Mutations in a minibinder modelled against the repressor AseR

A helical tryptophan was the most distinctive residue of the site studied on AseR, an HTH-type transcriptional repressor from Anaerohalosphaera lusitana. All structures and binding outcomes described here came from computation, and none was measured.

Target sequence: MLRALGDEGRVRVVLALAEHGELCACQIVELVGLAGSTVSKHLSVLKNAGLVERRKKGRWIHYSFSCGEYGSIVMGYLKHWLDEDEQIVADREKMNEILREDPEIVCRRQKRN

Starting binder, 93 residues: EGALRLFVRLARAFSDGESPREFHRALIRFIRVRFADHPEFMRLVDRVSDRPDDPAGIANLEILAEAFSSERDNIRARGMAALIRLHLRRIRQ

Co-folded model of the target and the binder:
Amino acid sequence: MLRALGDEGRVRVVLALAEHGELCACQIVELVGLAGSTVSKHLSVLKNAGLVERRKKGRWIHYSFSCGEYGSIVMGYLKHWLDEDEQIVADREKMNEILREDPEIVCRRQKRN
Amino acid sequence: EGALRLFVRLARAFSDGESPREFHRALIRFIRVRFADHPEFMRLVDRVSDRPDDPAGIANLEILAEAFSSERDNIRARGMAALIRLHLRRIRQ
Repeated sequence: MLRALGDEGRVRVVLALAEHGELCACQIVELVGLAGSTVSKHLSVLKNAGLVERRKKGRWIHYSFSCGEYGSIVMGYLKHWLDEDEQIVADREKMNEILREDPEIVCRRQKRN
Repeated sequence: EGALRLFVRLARAFSDGESPREFHRALIRFIRVRFADHPEFMRLVDRVSDRPDDPAGIANLEILAEAFSSERDNIRARGMAALIRLHLRRIRQ
């Protein structure tokens, strides 16, 4: 588990999913501002570590935070250790903006380019 | 240095097969950042910070873990106790 969290991008993703429970892959890409292929690799690492689960909902891929014992430890401790970090605060604010749009709109916008 | 980067260093030190010494240093630095405003914890941390393989240092690390776990209303402290105990298990192997 700690191995999966040895990257700033992966910590940012897992904390966003822990906060919101489930996000589409497009919303995650929009949040972190990394290449889609990089985000896909991060999500695969997190999934293989048992921190997130992948689920197809219609035509789009969604990820949810795992609520197992290990996920509960992440939720209970890491979130509080990092809650004042400048990047984590910025991510929370940006995710609130992203969540005002329908996930379909976010995903279609990313596909146009 | 922000808490996100310090935590990532801690996680990398654990995962890259680094010696317990590197994880120990990262852990102590993370504790100092997160609990700088708690003089009692800082006094206990000071007794641990330079020698992870010293028997006195291990005993002091156990005392620090117990102090953290005794904090009923401080979730950051309870989580830190868990992390210290993980480190202690690794040292003893």

In the starting model the tryptophan, target W81, was surrounded by binder F7 from helix 1, F30 and R34 from helix 2, and R76, M80 and L83 from helix 5. Binder helix 1 also ran along the target's N-terminal residues, from L2 to R12. Each variant was made from, and compared with, the current lead, which was initially the starting design. Mutated positions always refer to the binder.

Variant 1. The mutations were R to E at position 5, R to I at position 12 and F to N at position 23. Their predicted effect was negative, and they were dropped. In helix 1, binder R5 had formed a salt bridge with target E8, whereas the glutamate hardly reached that residue and would be expected to repel it. Binder I12 lay against target G6 as the arginine had, and position 23, in helix 2, had no stable target contact in either form. The lost charge pair was a plausible cause, although it was not tested alone.

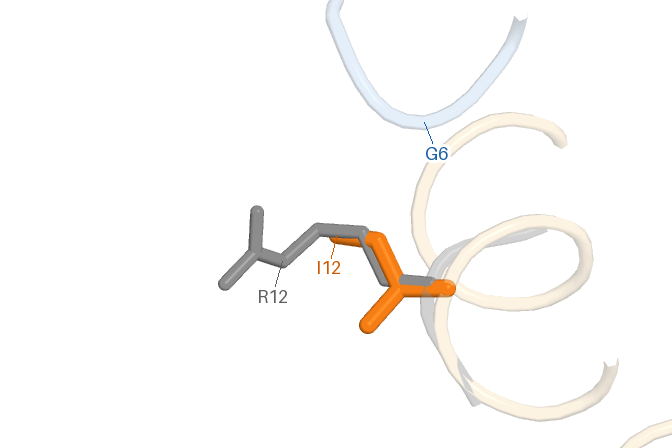
R to I at position 12 beside target G6, with the old side chain in gray, the new one in orange and target residues in blue. Here and below, any dashes link polar atoms that lie close in one sampled model; the text goes by what most predictions agree on, which may be fewer bonds.

Variant 2. F to L at position 7 together with A to E at position 11 was strongly disfavored by the calculation. Binder F7 had occupied a hydrophobic patch formed by target L2, L5, V11, L78 and W81. The leucine kept L78 and W81 and reached L82, but lost the N-terminal side of the patch. One turn along helix 1, the glutamate lay against target L2 and L5, where the alanine had touched L2. A carboxylate among leucines is costly to desolvate, which may have contributed. Neither mutation was kept.

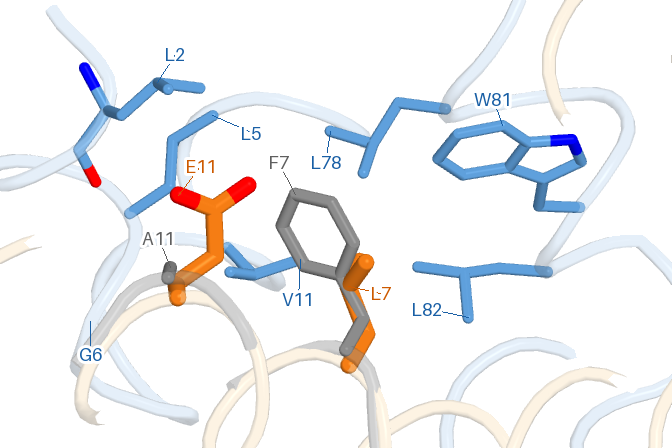
F to L at position 7 and A to E at position 11, with target L2, L5, V11, L78 and W81.

Variant 3. R to G at position 5, F to H at position 7 and I to F at position 75 had a negative predicted effect, leaving the lead unchanged. Glycine gave up the salt bridge to target E8 and is also a poor helix former. The histidine, smaller and more polar than phenylalanine, met target Y77 and L78 but no longer L2, L5, V11 or W81. In helix 5, binder I75 had rested on target G76, Y77 and H80, and its replacement retained only H80. Any of these losses could have mattered.

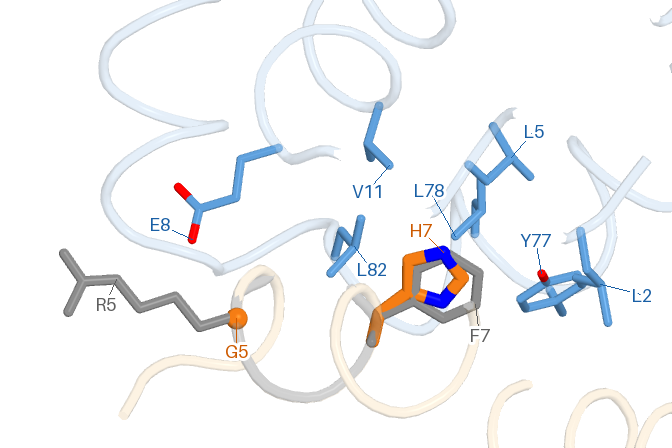
F to H at position 7 and R to G at position 5, with target residues including L5, E8, Y77 and L78.

Variant 4. This variant combined A to H at position 3, F to T at position 7 and S to E at position 15, all in helix 1. The calculation disfavored it, and it was set aside. The backbone hydrogen bond from position 3 to target D85 survived, as did the contact between position 15 and target R3. The clearest change was at position 7, where threonine only grazed target L78 and L82. A small polar side chain probably suited this hydrophobic patch poorly.

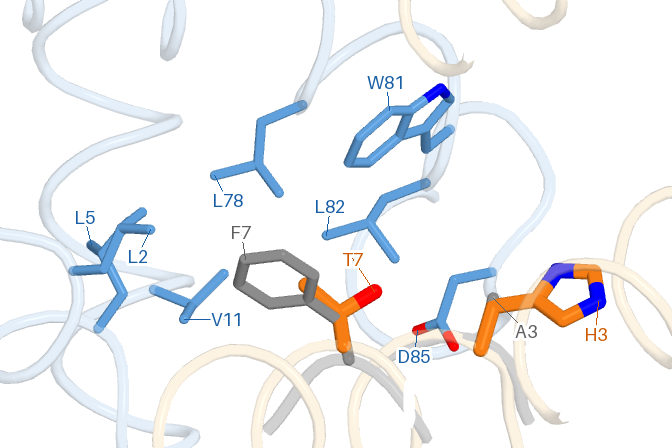
F to T at position 7 and A to H at position 3, with target residues including L78, W81, L82 and D85.

Variant 5. For F to S at position 14, S to W at position 15 and F to V at position 30, the predicted effect was negative. The serine largely surrendered the contact of binder F14 with target L2, and the valine in helix 2 lost the contact of F30 with target W81. Binder W15 stayed against target R3 and added a backbone hydrogen bond to it. That gain apparently did not offset the other changes, which may also have disturbed the binder's own packing. The set was discarded.

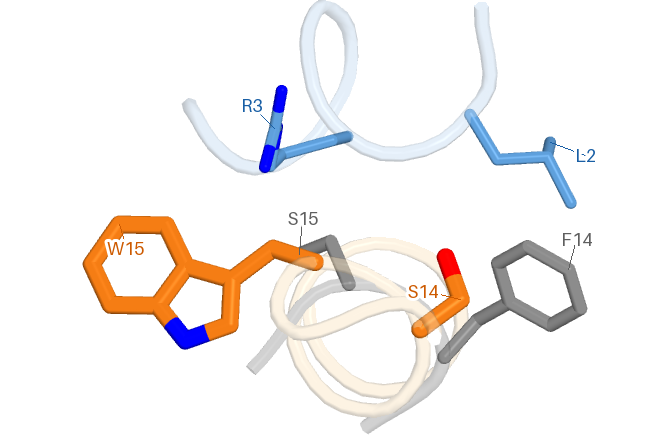
S to W at position 15 and F to S at position 14, next to target L2 and R3.

Variant 6. A to I at position 11 and R to M at position 78 were essentially neutral in the calculation and were not adopted. The isoleucine extended the alanine's contact with target L2 to include L5, while binder F7 lost L5, so packing seemed to be redistributed. Position 78, in helix 5, only brushed target Y77 with either side chain. Comparison with variant 2 suggested that position 11 accepted hydrophobic bulk more readily than charge, though the accompanying mutations differed.

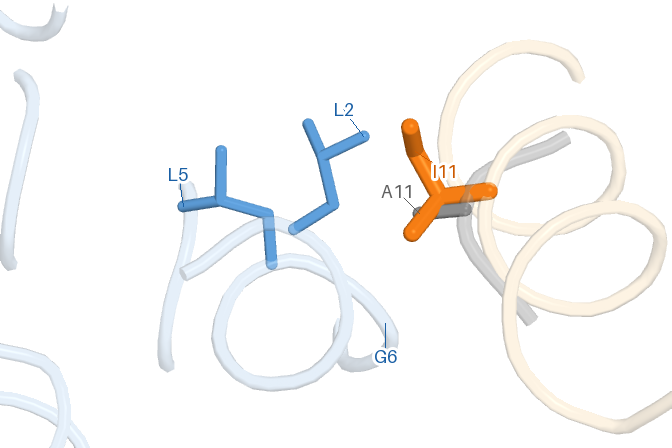
A to I at position 11, with target L2, L5 and G6.

Variant 7. The calculation strongly disfavored V to R at position 8 paired with F to I at position 30, and both were rejected. Binder V8 had sat against target G6, D7 and E8, and F30 against target W81. The variant could not be placed reliably on the target, so its new contacts were unknown. Arginine might seem a match for the acidic pair, but it may have been too long for this close approach. The loss of the ring at position 30 was another possible cause.

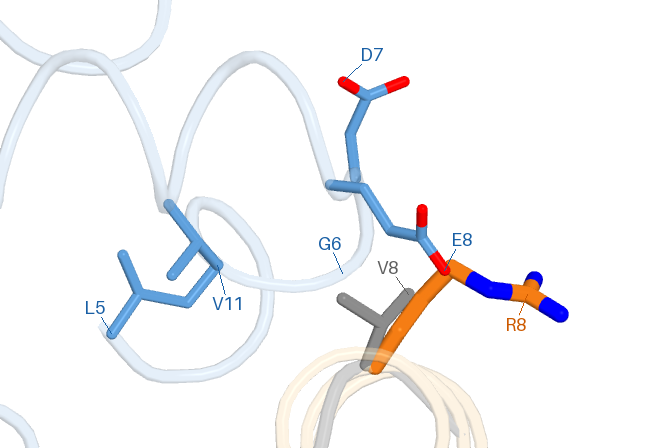
V to R at position 8, with target L5, G6, D7, E8 and V11.

Variant 8. F to V at position 7, R to H at position 12 and R to Y at position 34 left the prediction about level, so the current lead stood. The valine touched only target L78 and L82, and the histidine scarcely met target G6. In helix 2, the tyrosine preserved the packing of binder R34 on target W81 and its hydrogen bond to that residue's backbone, but not its salt bridge to target E84. These reduced contacts did not explain the tie. Phenylalanine at position 7 was evidently dispensable in this combination.

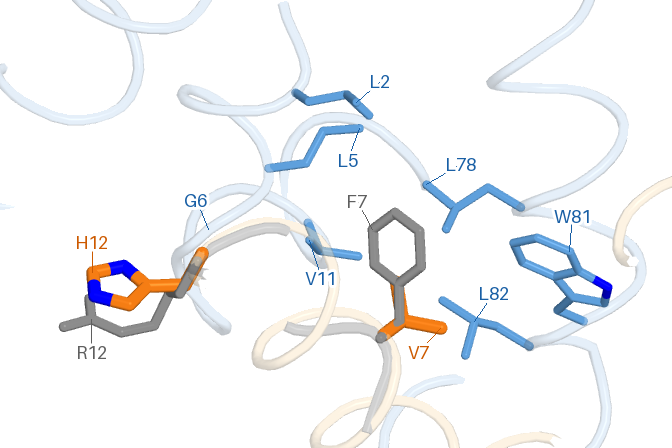
F to V at position 7 and R to H at position 12, with target residues including G6, L78, W81 and L82.

Variant 9. G to P at position 17 and E to P at position 22 had a positive predicted effect, and this variant became the current lead. Neither position, one in a loop and the other early in helix 2, contacted the target persistently before or after. Elsewhere, binder L4 lost its packing on target D85, and binder I75 its packing on target G76, so contacts did not account for the gain. Proline restricts the backbone and may have steadied the connection between the first two helices.

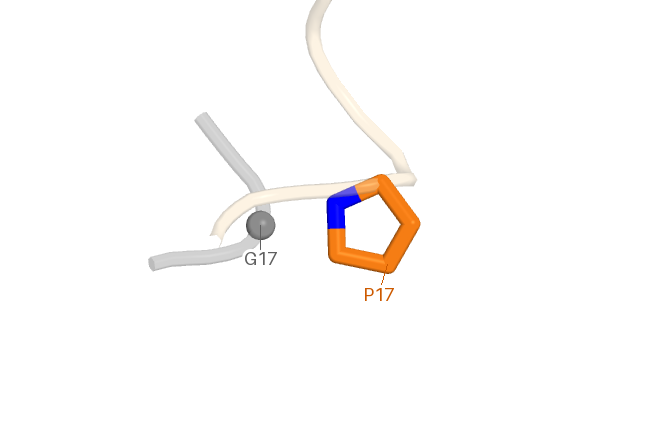
G to P at position 17, with no target residue near enough to be drawn.

Variant 10. Next came V to T at position 8, L to F at position 83 and H to Y at position 87. The combination was favored by the calculation and was carried forward. Threonine, similar in shape to valine, kept the contacts with target G6, D7 and E8 while offering a hydroxyl to this polar stretch. In helix 5, the phenylalanine retained the leucine's contact with target W81 and also reached V74. Position 87 remained off the interface. Binder S15 gained hydrogen bonding with target R3, although binder F7 and A11 lost target L2. No single mutation could be credited.

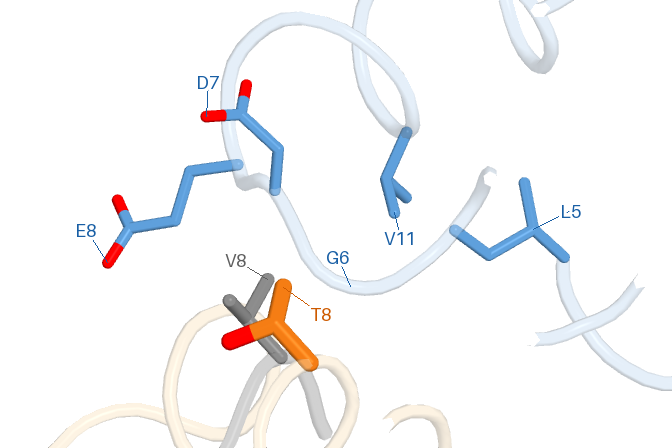
V to T at position 8, with target L5, G6, D7, E8 and V11.

Variant 11. A to R at position 3 with A to F at position 82 made no appreciable predicted difference, and the pair was not retained. The arginine kept the backbone hydrogen bond to target D85, packed against it and formed a salt bridge with target E84, while binder R76 lost its own bridge to E84. In helix 5, the phenylalanine covered target Y70, I73 and Y77, where alanine had only skimmed I73 and Y77. The added contacts brought no net benefit, perhaps because the two mutations offset each other.

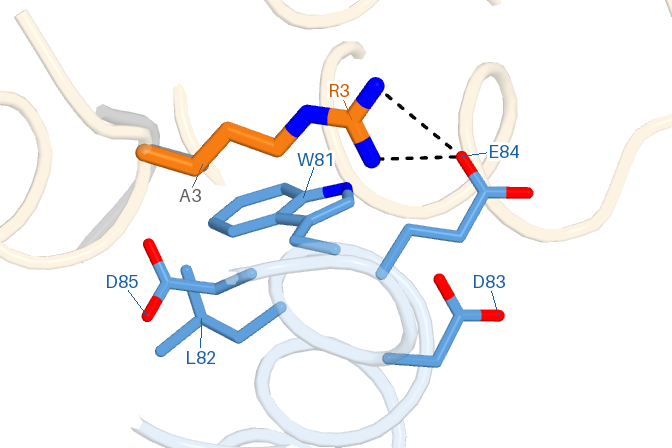
A to R at position 3, with target W81, L82, D83, E84 and D85.

Variant 12. With F to H at position 7 and R to H at position 12, the predicted effect was strongly negative, and the lead was unchanged. Binder F7 had lain against target L5, V11, L78 and W81, and binder R12 against target G6. No trustworthy bound arrangement was obtained for the variant. Histidine at position 12 had been tolerated in variant 8, whereas histidine at position 7 had also appeared in the disfavored variant 3. This pointed, without proof, to the polar ring in the hydrophobic patch.

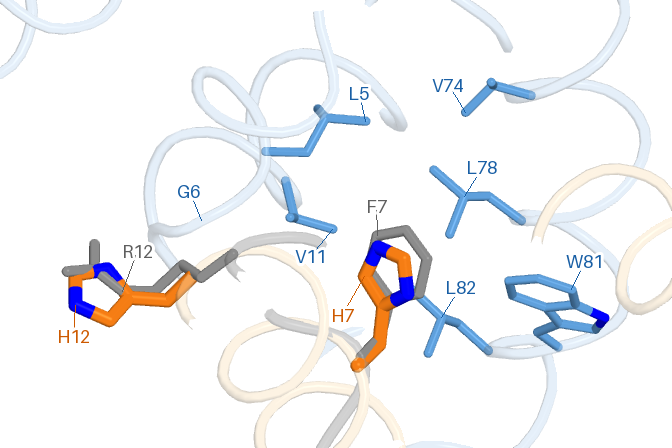
F to H at position 7 and R to H at position 12, with target residues including L5, G6, V11, L78 and W81.

Variant 13. F to A at position 14, R to Q at position 78 and A to F at position 82 were together favored by the calculation, giving a new lead. Binder F82 spread over target Y70, I73, V74 and Y77, an aromatic and aliphatic surface well suited to a phenyl ring. Binder Q78 settled against Y77, which the arginine had hardly touched. The alanine at position 14 mostly withdrew from target L2, and binder S15 took up contact there. Binder R34 lost its packing on target W81 and its salt bridge to E84. Broader coverage by helix 5 plausibly helped, but F82 had not been sufficient in variant 11.

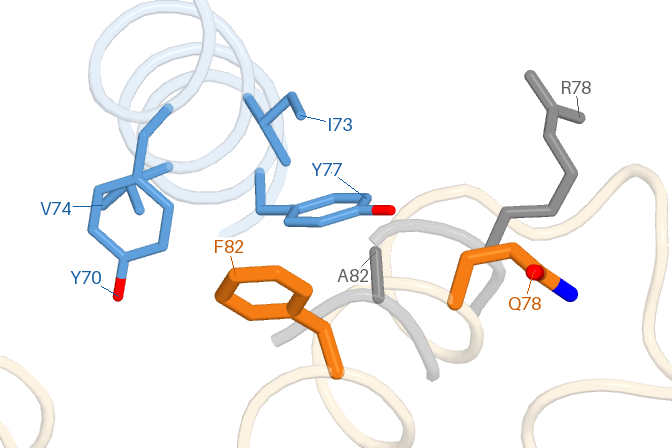
A to F at position 82 and R to Q at position 78, against target Y70, I73, V74 and Y77.

Variant 14. A large negative effect was predicted for A to R at position 3, S to A at position 49 and F to L at position 83, and none was kept. The arginine again paired with target E84 and preserved the backbone hydrogen bond to D85. Loop position 49 lay away from the target. Binder F83, which in this lead touched target L2 and W81, gave way to a leucine touching only W81, and binder S15 also lost L2. Thinner packing around L2 may have contributed, and the new salt bridge did not compensate.

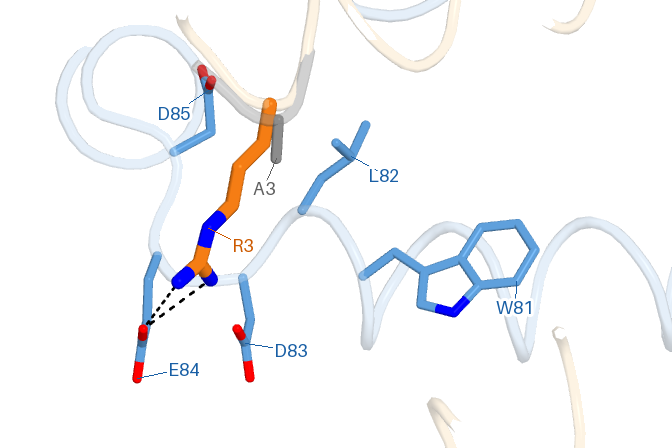
A to R at position 3 in variant 14, with target residues including E84 and D85.

Variant 15. A to R at position 3 was then combined with F to D at position 41. The result was heavily disfavored by the calculation and was discarded. The arginine made only the backbone hydrogen bond to target D85 that alanine had already provided. Position 41, in helix 3, had no lasting target contact, but replacing phenylalanine with a charged residue could have weakened the binder's fold. The modest interface changes, including the loss of target I73 by binder F82, did not explain so large a decline.

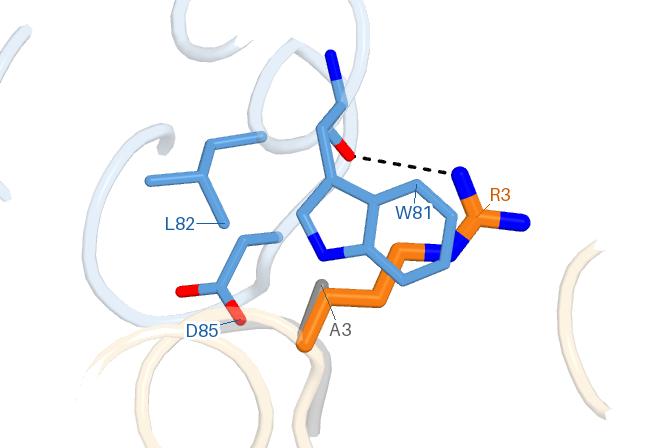
A to R at position 3 in variant 15, with target W81, L82 and D85.

Variant 16. The predicted effect of I to R at position 28 and R to L at position 47 was negative, so the current lead remained. These positions, in helices 2 and 3, made no consistent target contact with either the old or the new side chains. The interface offered no explanation, and an indirect effect on the binder's helical packing was one possibility.

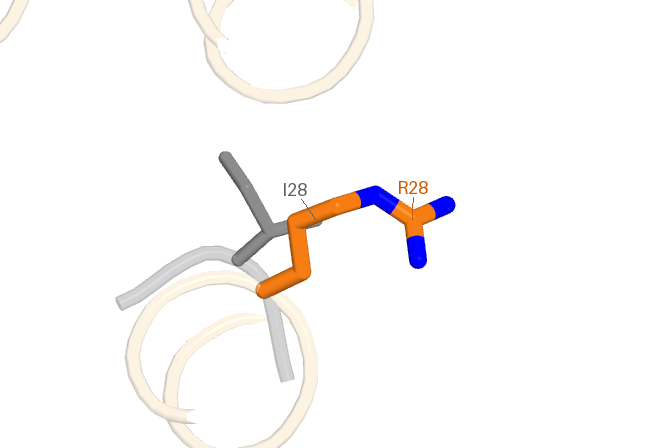
I to R at position 28, where no target residue lay close enough to be shown.

Variant 17. R to L at position 47 with F to L at position 83 was disfavored by the calculation and was not carried forward. Position 47 again stayed clear of the target, and binder L83 kept the phenylalanine's contacts with target L2 and W81. Nearby, binder Q78 lost target Y77, F82 lost target V74 and S15 lost target L2, while binder R34 and L86 gained target W81 and Y70, respectively. The smaller side chain may have shifted helix 5, but the mutation shared with variant 16 could equally have been responsible.

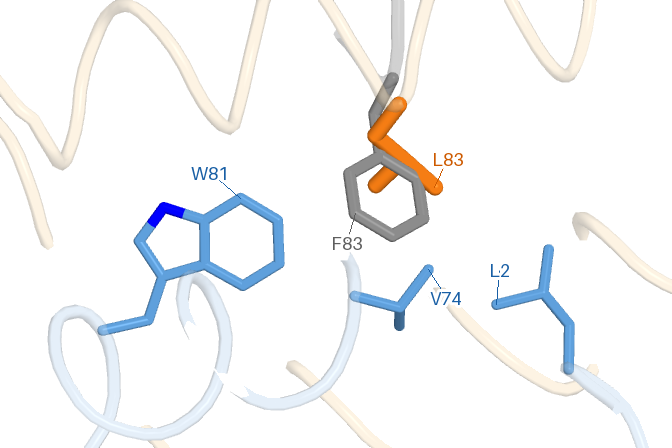
F to L at position 83, with target L2, V74 and W81.

The best design overall was variant 13, which accumulated the mutations of variants 9, 10 and 13. Its predicted binding was far better than that of the starting design, and its interface was modelled with confidence.

Final binder: EGALRLFTRLARAASDPESPRPFHRALIRFIRVRFADHPEFMRLVDRVSDRPDDPAGIANLEILAEAFSSERDNIRAQGMAFFIRLYLRRIRQ

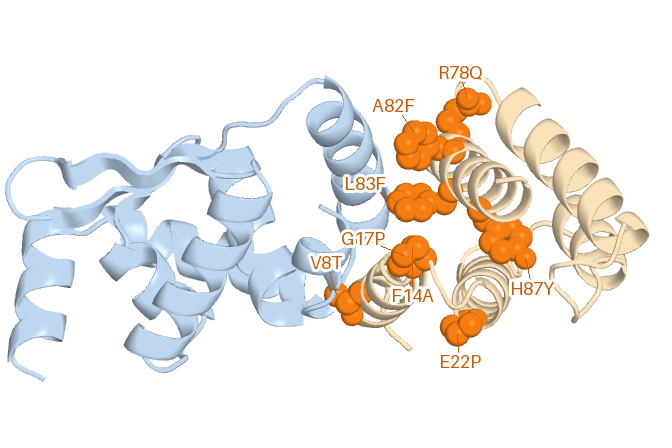
The final complex, with the target in pale blue, the binder in pale orange and side chains differing from the start as orange spheres.

The predictions favored a binder that enclosed target W81 with hydrophobic side chains at positions 7, 30, 80 and 83. Binder R76 added packing, hydrogen bonding around target H80 and W81, and a salt bridge to target D83, although it was never varied. Along helix 5, the preferred design had phenylalanines at 82 and 83, with I75 and Q78 against target Y77. In helix 1, binder A3 and L4 anchored to target D85 through backbone hydrogen bonds, and L4 also packed on target E8, V11, R12 and Q87. Position 7 was best left hydrophobic, with phenylalanine the best-supported choice and valine tolerated once. Compact threonine suited position 8 beside target G6 to E8, a nonpolar residue suited 11, and serine at 15 met target L2 and R3. Prolines at 17 and 22 were favored as a pair despite lying off the interface.

Because mutations were always made in groups, the cautions were tentative. The predictions argued against polar residues at 7, a negative charge at 11, arginine at 8, loss of R5 or F30, and a return to leucine at 83. Arginine at 3 never featured in an improvement, even when it formed a salt bridge, and variants that put charges in place of hydrophobic residues at 28 or 41 were disfavored.